Side-chain requirements of a nanobody against a Veronia Nudix hydrolase domain-containing protein

A surface that mixes exposed hydrophobic side chains with charged residues and open backbone poses a double problem: a binder must cover the nonpolar parts without leaving buried polar groups unpaired. The site examined here, on a Nudix hydrolase domain-containing protein from Veronia, was of this kind.

Target sequence: MQRFCLSPCKDYDPQMLDRAETATRLRGIKTPTSAAVIVPFVERQGELFILFTRRASHLKHHPNQISFPGGKVDPEDVDTFATALREMEEEIGVMTGRDSIFGTLPILPTVSGYHVTPVLAFVDSDYQPTINHQEVDCLFEVPLRQILDQRSWGSHQIQFKGKTYNLDAVHYQGHLIWGVTAQILRIFIHQMGFK

Starting nanobody sequence: QVQLQESGGGLVQAGGSLRLSCAASGTTGIIGWMGWYRQAPGKERELVAGINRGGNTTYADSVKGRFTISRDNAKNTVYLQMNSLKPEDTAVYYCAVIVIVVGPGITAYLYWGQGTQVTVSS

A model of the two together, with the target as the first chain:
């Protein structure tokens, strides 16, 4: 499989990159942990939708945050594709094969010290989820047309280590998608040639 | 509407080569991703190769090193150069595209071609 980028892409928001770099340095992390997320695309009547999860409400950290299925690379994973597919099955019970993958996006650093590879994949329109409620509260689909609409985008202000960050965010039906998840959407749009 | 026309399929002996083409017409939208899928008799359709507008490519493991995907953005055409063909490459090959259409709103659509038969004899 062709690798996208060994280092975070410059096209990601510099504020997000700075926040992640700062967190990594303060924690003394020298070798970031590899991780993957899957960006699952579902076709509905010819139109594309993206599947998201909401983190379980009882979790100690980041409850109710919107994210893609994913996690750390396990020793048994042969690559980040395997990680992405395994994590989606574990979190929401959705199974798809490596042949459903159609691309990757540049690696992103996170404040938790991970280097995340986003994996783009198609999922059958009749998928049958089984939600692992220890990790995920629910899942929902967002039409790609909403993500492409500039009116859906705004800014989400956060404070981190005495510094104010204004990060890209998407609003959808009361959900707020921001941080790493929103940046993945931004880069996807850019690489499709839009903007 | 968007129309996809595949060409270049046919019968070839094992070890041979074919070049598939797929021309997209009927849109002024951005063709952000183009790809080739295949479906052998009694099997599910599978991705062979994909390419985005920026030129980044993805290949199925079974075809890496033998197949090359490319695109000509001026012609809205995607190509699949298939070398060192094997009988197991026998399938109907389908073109697929993701088109971003700008109108009152902005919408992304997935379109499929009609397919072209590739038969590799042993």
């Amino acid at each position: 499989m062709q690798r996208f980028c060994l280092s975070p892409c410059k096209d990601y928001d510099p504020q997000m990159l700075d926040r992640a770099e700062t967190a990594t340095r303060l924690r003394g992390i020298k070798t970031p942990t590899s991780a993957a997320v899957i960006v699952p695309f579902v076709e509905r009547q010819g139109e594309l939708f993206i599947l998201f999860t909401r983190r379980a409400s009882h979790l100690k950290h980041h409850p109710n945050q919107i994210s893609f299925p994913g996690g750390k690379v396990d020793p048994e994973d042969v690559d980040t594709f395997a990680t992405a597919l395994r994590e989606m099955e574990e979190e929401i019970g959705v199974m798809t094969g490596r042949d459903s993958i159609f691309g990757t996006l540049p690696i992103l650093p996170t404040v938790s010290g991970y280097h995340v590879t986003p994996v783009l994949a198609f999922v059958d329109s009749d998928y049958q989820p089984t939600i692992n409620h220890q990790e995920v509260d629910c899942l929902f689909e967002v039409p790609l047309r909403q993500i492409l609409d500039q009116r859906s985008w705004g800014s989400h202000q956060i404070q981190f280590k005495g510094k104010t960050y204004n990060l890209d965010a998407v609003h959808y039906q009361g959900h707020l998608i921001w941080g790493v998840t929103a940046q993945i959407l931004r880069i996807f749009i850019h690489q499709m040639g839009f903007k | 509407q968007v129309q996809l026309q595949e060409s270049g399929g046919g019968l070839v002996q094992a070890g041979g080569s074919l070049r598939l083409s797929c021309a997209a017409s009927g849109t002024t939208g951005i063709i952000g991703w183009m790809g080739w899928y295949r479906q052998a008799p009694g099997k599910e359709r599978e991705l062979v190769a994909g390419i985005n507008r920026g030129g980044n490519t993805t290949y199925a493991d079974s075809v890496k090193g033998r197949f090359t995907i490319s695109r000509d953005n001026a012609k809205n055409t995607v190509y699949l150069q298939m070398n060192s063909l094997k009988p197991e490459d026998t399938a109907v090959y389908y073109c697929a595209v993701i088109v971003i259409v700008v109108g009152p709103g902005i919408t992304a659509y997935l379109y499929w071609g009609q397919g072209t038969q590739v038969t590799v004899s042993s």

All structures and changes in binding described below were computed predictions, and none was measured. Residues are numbered sequentially along each chain, not by an antibody convention. In the starting model, the binder's CDR3 loop lay against target Leu48, Phe122 and Phe194, while CDR1, CDR2 and the framework all reached target Phe102.

Trial 1. Binder Thr107, a CDR3 residue resting against target Glu47 and Arg145, was mutated to Ile. Predicted affinity decreased sharply, and the starting design was retained. The variant could not be placed reliably on the target, so its contacts were unknown. A wholly nonpolar side chain may have been ill suited to these charged neighbours.

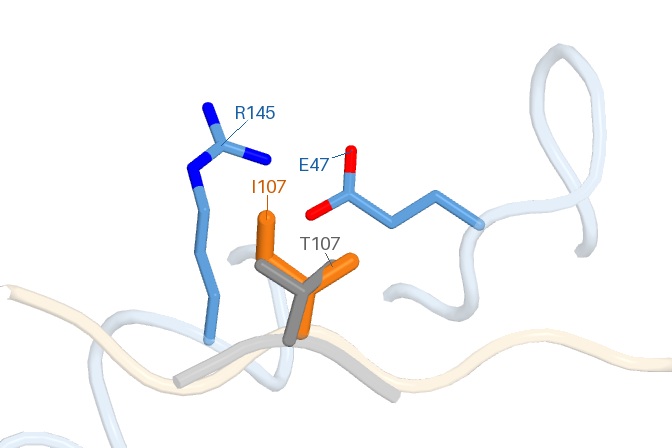
Thr107 to Ile, overlaid on the earlier pose, with the old side chain gray, the new one orange, and target Glu47 and Arg145 blue. Dashes in these pictures mark polar contacts in a single prediction; the discussion ignores those that don't recur across predictions.

Trial 2. In CDR2, binder Asn52, which hydrogen-bonded to target Gln191, was changed to Leu. The modelled interface improved greatly, making this the best design so far. Leu52 packed against target Leu120, and binder Gly54 gained a backbone hydrogen bond with Gln191, although binder Trp33 lost contact with target Met192. The loop probably benefited from adding nonpolar contact while still engaging Gln191.

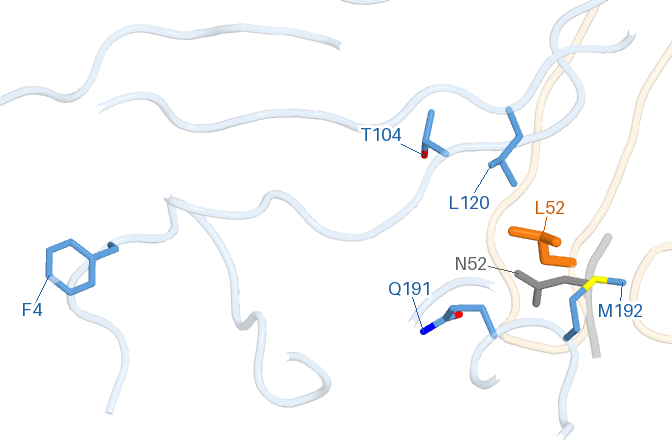
Asn52 to Leu, with target Leu120, Gln191 and Met192.

Trial 3. The mutation Ile106 to Val shortened a CDR3 side chain that touched target Leu148 and Phe194. It was predicted to strengthen binding and was carried forward. Val106 contacted target Leu144, Arg145 and Phe194 and formed a backbone hydrogen bond with target Leu48. In the framework, Tyr37 gained a hydrogen bond to the backbone of target Ile101, while Asp61 lost its salt bridge with target Arg98. The smaller residue may have let the binder settle differently.

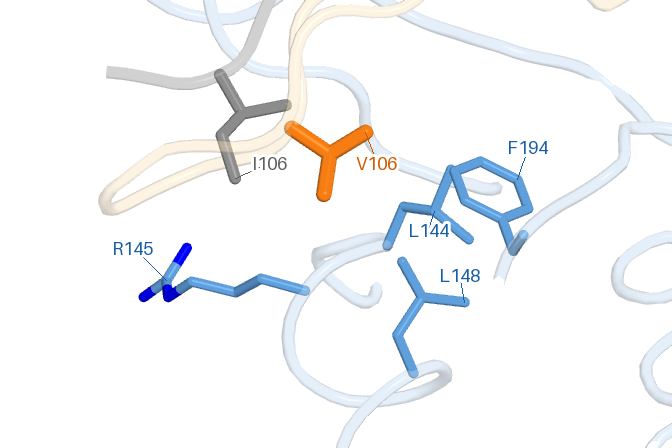
Ile106 to Val, overlaid on the new pose, with target Leu144, Arg145, Leu148 and Phe194.

Trial 4. Binder Val102, in CDR3, lay against target Phe194 and was replaced by Ala. The mutation was expected to reduce affinity and was not kept. Ala102 made no persistent contact with the target, suggesting that a methyl group was too short to reach the aromatic ring.

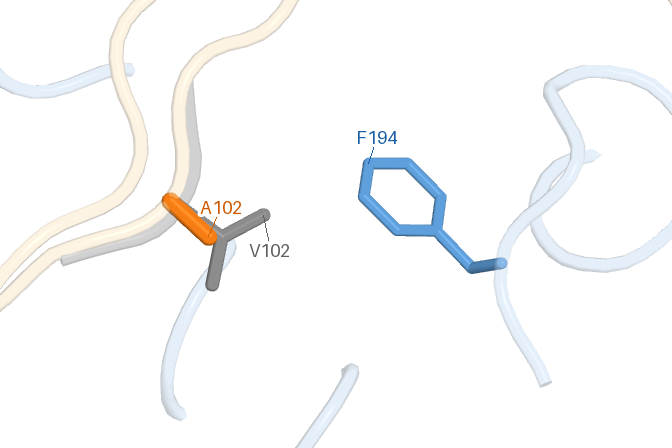
Val102 to Ala, with target Phe194.

Trial 5. Binder Trp33 in CDR1, which packed against target Phe102 and hydrogen-bonded to its backbone, was mutated to Lys. The modelled interface deteriorated severely, and Trp stayed. No dependable pose emerged, but placing a charge against a phenyl ring in a largely nonpolar patch was a plausible cost.

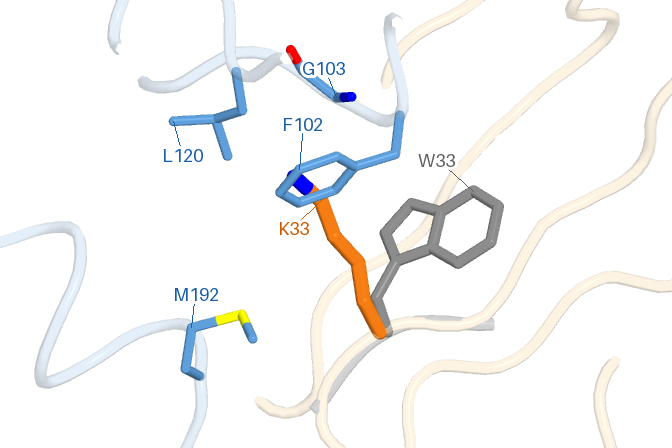
Trp33 to Lys, overlaid on the earlier pose, with target Phe102, Gly103, Leu120 and Met192.

Trial 6. Thr58 to Asp altered a CDR2 residue that touched target Phe81, Gly103 and Thr104 and hydrogen-bonded to both the backbone and side chain of Thr104. This was predicted to weaken binding greatly and was discarded. Asp58 preserved both hydrogen bonds but lost Phe81, as did binder Leu47. A carboxylate was probably a poor substitute for threonine's methyl group beside that ring.

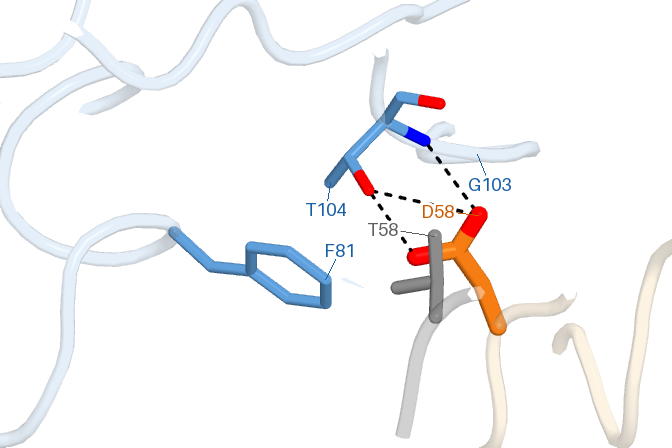
Thr58 to Asp, with target Phe81, Gly103 and Thr104.

Trial 7. Binder Trp33, still touching target Phe102 and bonded to its backbone, was changed to Phe. Predicted affinity increased, and the variant became the best design so far. Phe33 kept the packing without the hydrogen bond. Elsewhere, binder Ile30 regained target Gly193, while binder Leu47 and Leu52 lost target Phe102 and Leu120, respectively. The indole's hydrogen bond thus seemed dispensable, and a smaller nonpolar group may have fitted more easily.

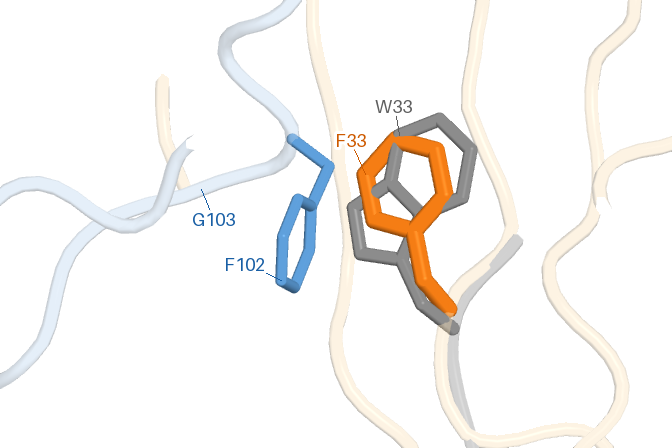
Trp33 to Phe, with target Phe102 and Gly103.

Trial 8. Binder Gly105, a CDR3 residue that only grazed target Glu47 and Arg145, was mutated to Val. Predicted affinity was essentially unchanged, so Gly was retained. Val105 packed against both residues, but binder contacts with target Gly193 and Phe194 were lost elsewhere, perhaps cancelling any gain.

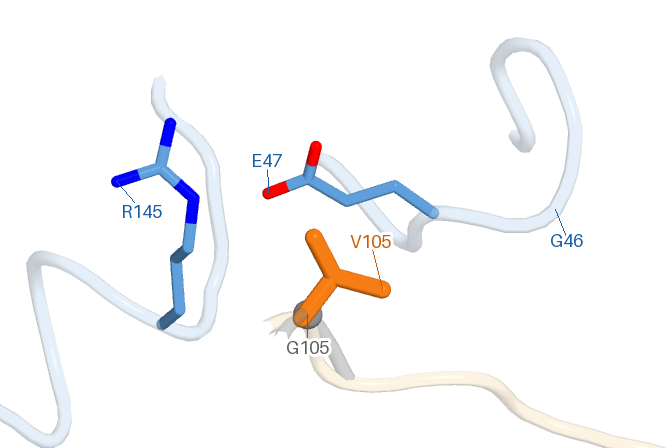
Gly105 to Val, with target Gly46, Glu47 and Arg145.

Trial 9. Pro104 to Ala removed a ring from CDR3 at a position in marginal contact with target Arg145. The modelled interface neither improved nor deteriorated appreciably, and the mutation was not adopted. Ala104 was equally peripheral, suggesting that proline's rigidity contributed little here.

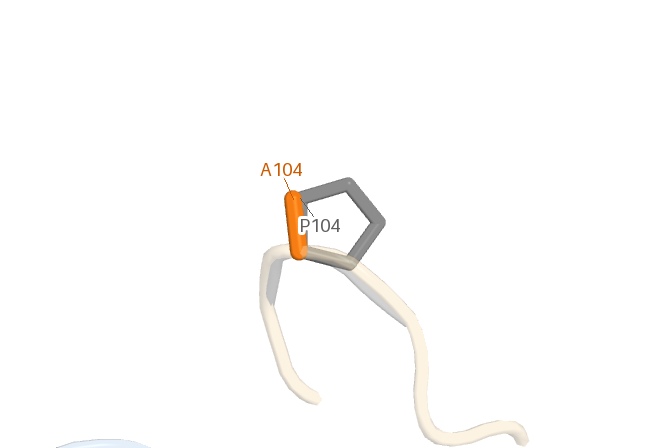
Pro104 to Ala, with no target residue near enough to be drawn.

Trial 10. Binder Phe33, lying against target Phe102, was replaced by Met. Expected affinity stayed about level, and Phe remained. Met33 made the same contact, which implied that this position needed nonpolar character more than aromaticity.

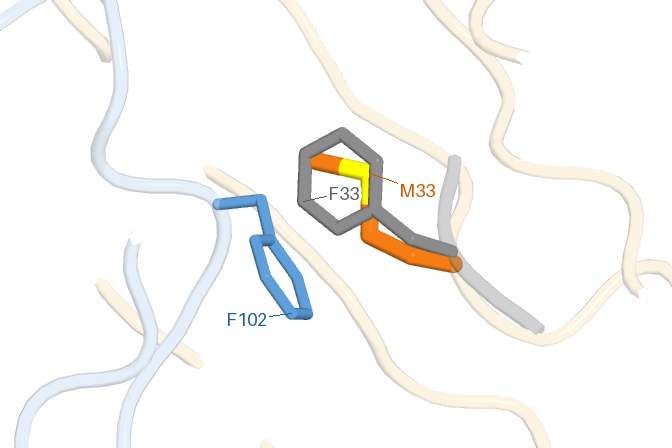
Phe33 to Met, with target Phe102.

Trial 11. Val102 to Leu lengthened a binder side chain that met target Phe194. Binding was predicted to be much the same, leaving the best design so far in place. Leu102 also reached Phe194. Together with the Ala variant, this suggested that reaching the ring mattered and that further bulk added nothing.

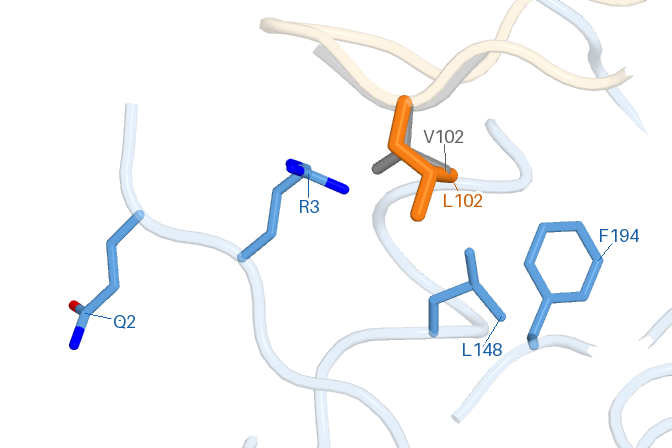
Val102 to Leu, with target Gln2, Arg3, Leu148 and Phe194.

Trial 12. Binder Gly54 in CDR2, which shared a backbone hydrogen bond with target Gln191, was mutated to Ser. The change was predicted to diminish binding and was dropped. Ser54 kept that bond and added packing against Gln191, but binder Gly55 lost its own bond to Gln191, and binder Asn56 lost target Pro106. Accommodating a side chain probably disturbed the neighbouring turn.

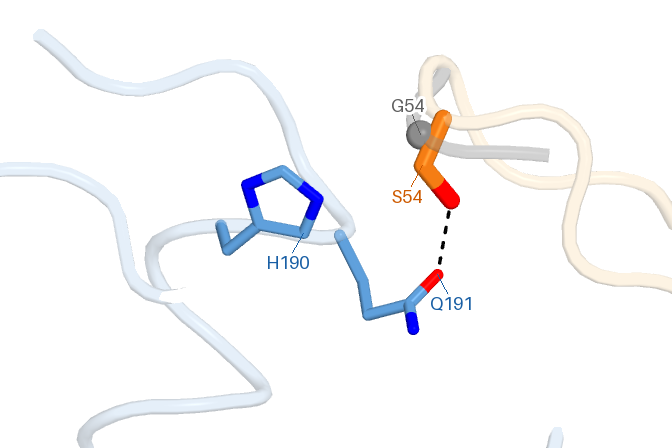
Gly54 to Ser, with target His190 and Gln191.

Trial 13. Binder Thr107, which by now hydrogen-bonded to the backbone of target Gly46, was changed to Pro. A large decrease in predicted affinity followed, and Thr was kept. Pro107 lacked that bond and merely brushed target Glu47 and Arg145. The binder shifted, breaking the salt bridge between its Arg45 and target Asp99. Loss of the hydroxyl, as with Ile, may have contributed, along with proline's backbone constraint.

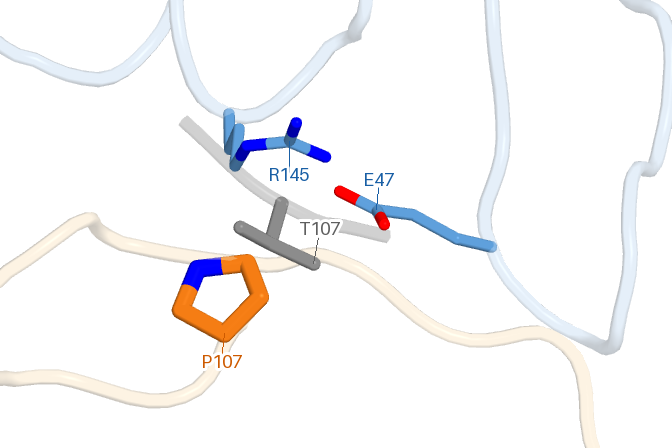
Thr107 to Pro, overlaid on the new pose, with target Glu47 and Arg145.

Trial 14. Gly105 to Leu placed a large side chain where the binder had scarcely met target Glu47 and Arg145. Predicted affinity hardly moved, and Gly again stayed. Leu105 rested on Glu47, while binder Val106 exchanged target Phe194 for Leu148. As with Val, the position appeared to accept bulk without profiting from it.

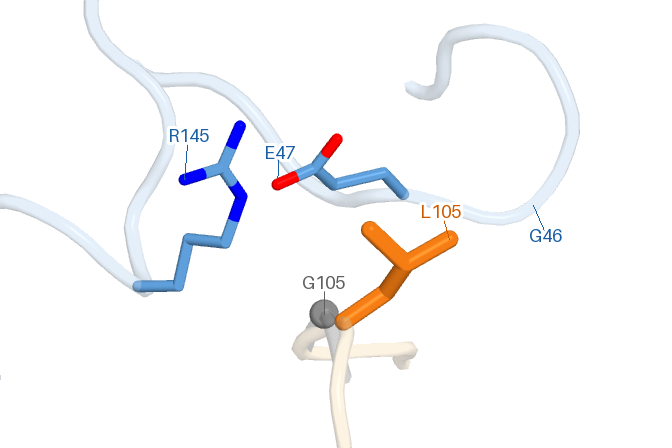
Gly105 to Leu, with target Gly46, Glu47 and Arg145.

Trial 15. Binder Ala108 in CDR3, seated against target Leu48 and Phe122, was mutated to Pro. This was expected to reduce affinity substantially and was not carried forward. The pose moved, with Pro108 now against target Leu144, Arg145 and Leu148, and binder Tyr37 and Arg45 lost their polar links to target Ile101 and Asp99, respectively. Proline probably distorted the stretch of CDR3 running alongside Leu48.

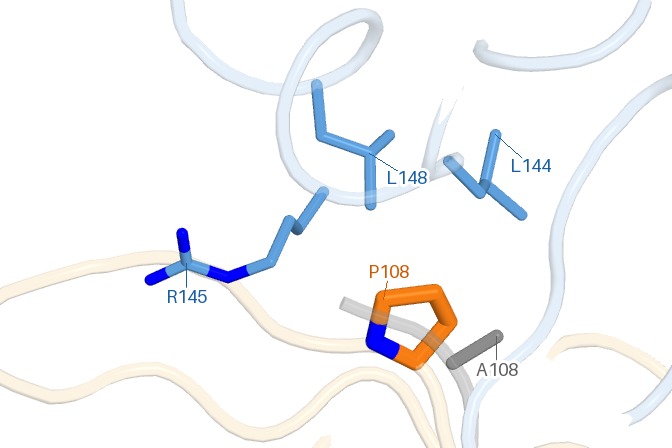
Ala108 to Pro, overlaid on the new pose, with target Leu144, Arg145 and Leu148.

Trial 16. Binder Thr58, which contacted target Phe81 and Gly103 and hydrogen-bonded to target Thr104, was replaced by Ile. The modelled interface deteriorated markedly, so Thr was retained. Ile58 still touched Phe81 and Gly103 but lost the bonds to Thr104, and binder Arg45 lost its salt bridge. This mirrored the Asp variant and suggested that both threonine's hydroxyl and its methyl group were needed.

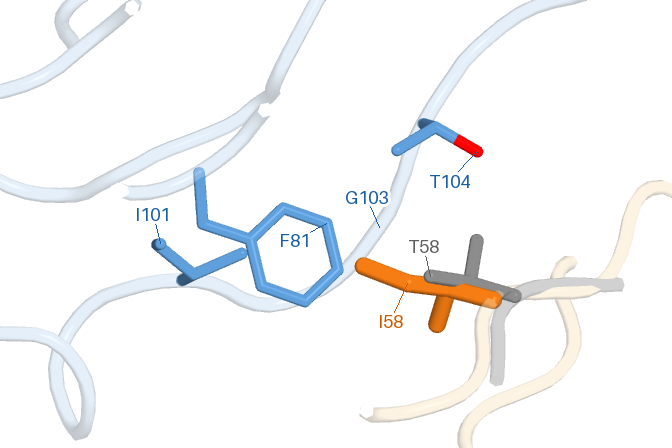
Thr58 to Ile, with target Phe81, Ile101, Gly103 and Thr104.

The best design overall came from trial 7 and combined Trp33 to Phe, Asn52 to Leu and Ile106 to Val. Its predicted affinity was far higher than that of the starting nanobody, and its interface was modelled with confidence.

Final nanobody sequence: QVQLQESGGGLVQAGGSLRLSCAASGTTGIIGFMGWYRQAPGKERELVAGILRGGNTTYADSVKGRFTISRDNAKNTVYLQMNSLKPEDTAVYYCAVIVIVVGPGVTAYLYWGQGTQVTVSS

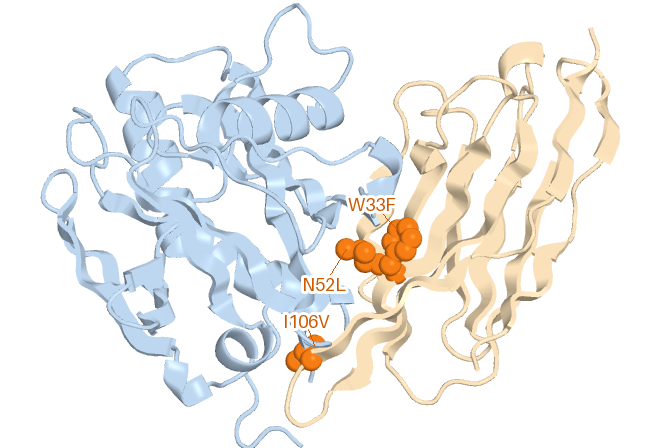
The final complex, with the target pale blue, the binder pale orange and the mutated side chains as orange spheres.

Taken together, the predictions favored moderately sized nonpolar side chains over the target's hydrophobic patches: Phe or Met at binder position 33 against target Phe102, Val or Leu at 102 against target Phe194, and Val at 106 beside target Leu144. Leu was preferred to Asn at 52, where it finally lay against target Gln191. Near exposed target backbone, they favored binder Thr58 for Thr104 and nearby Phe81, binder Thr107 for Gly46, and binder Gly54 for Gln191. Framework Tyr37 and Arg45 supplied further polar contacts but were never varied, while binder positions 104 and 105 tolerated the substitutions tried without benefit. The changes to avoid, by these predictions, were Lys at 33, Asp at 58, loss of the hydroxyl at 58 or 107, shortening at 102, even a small side chain such as Ser at 54, and Pro at 107 or 108.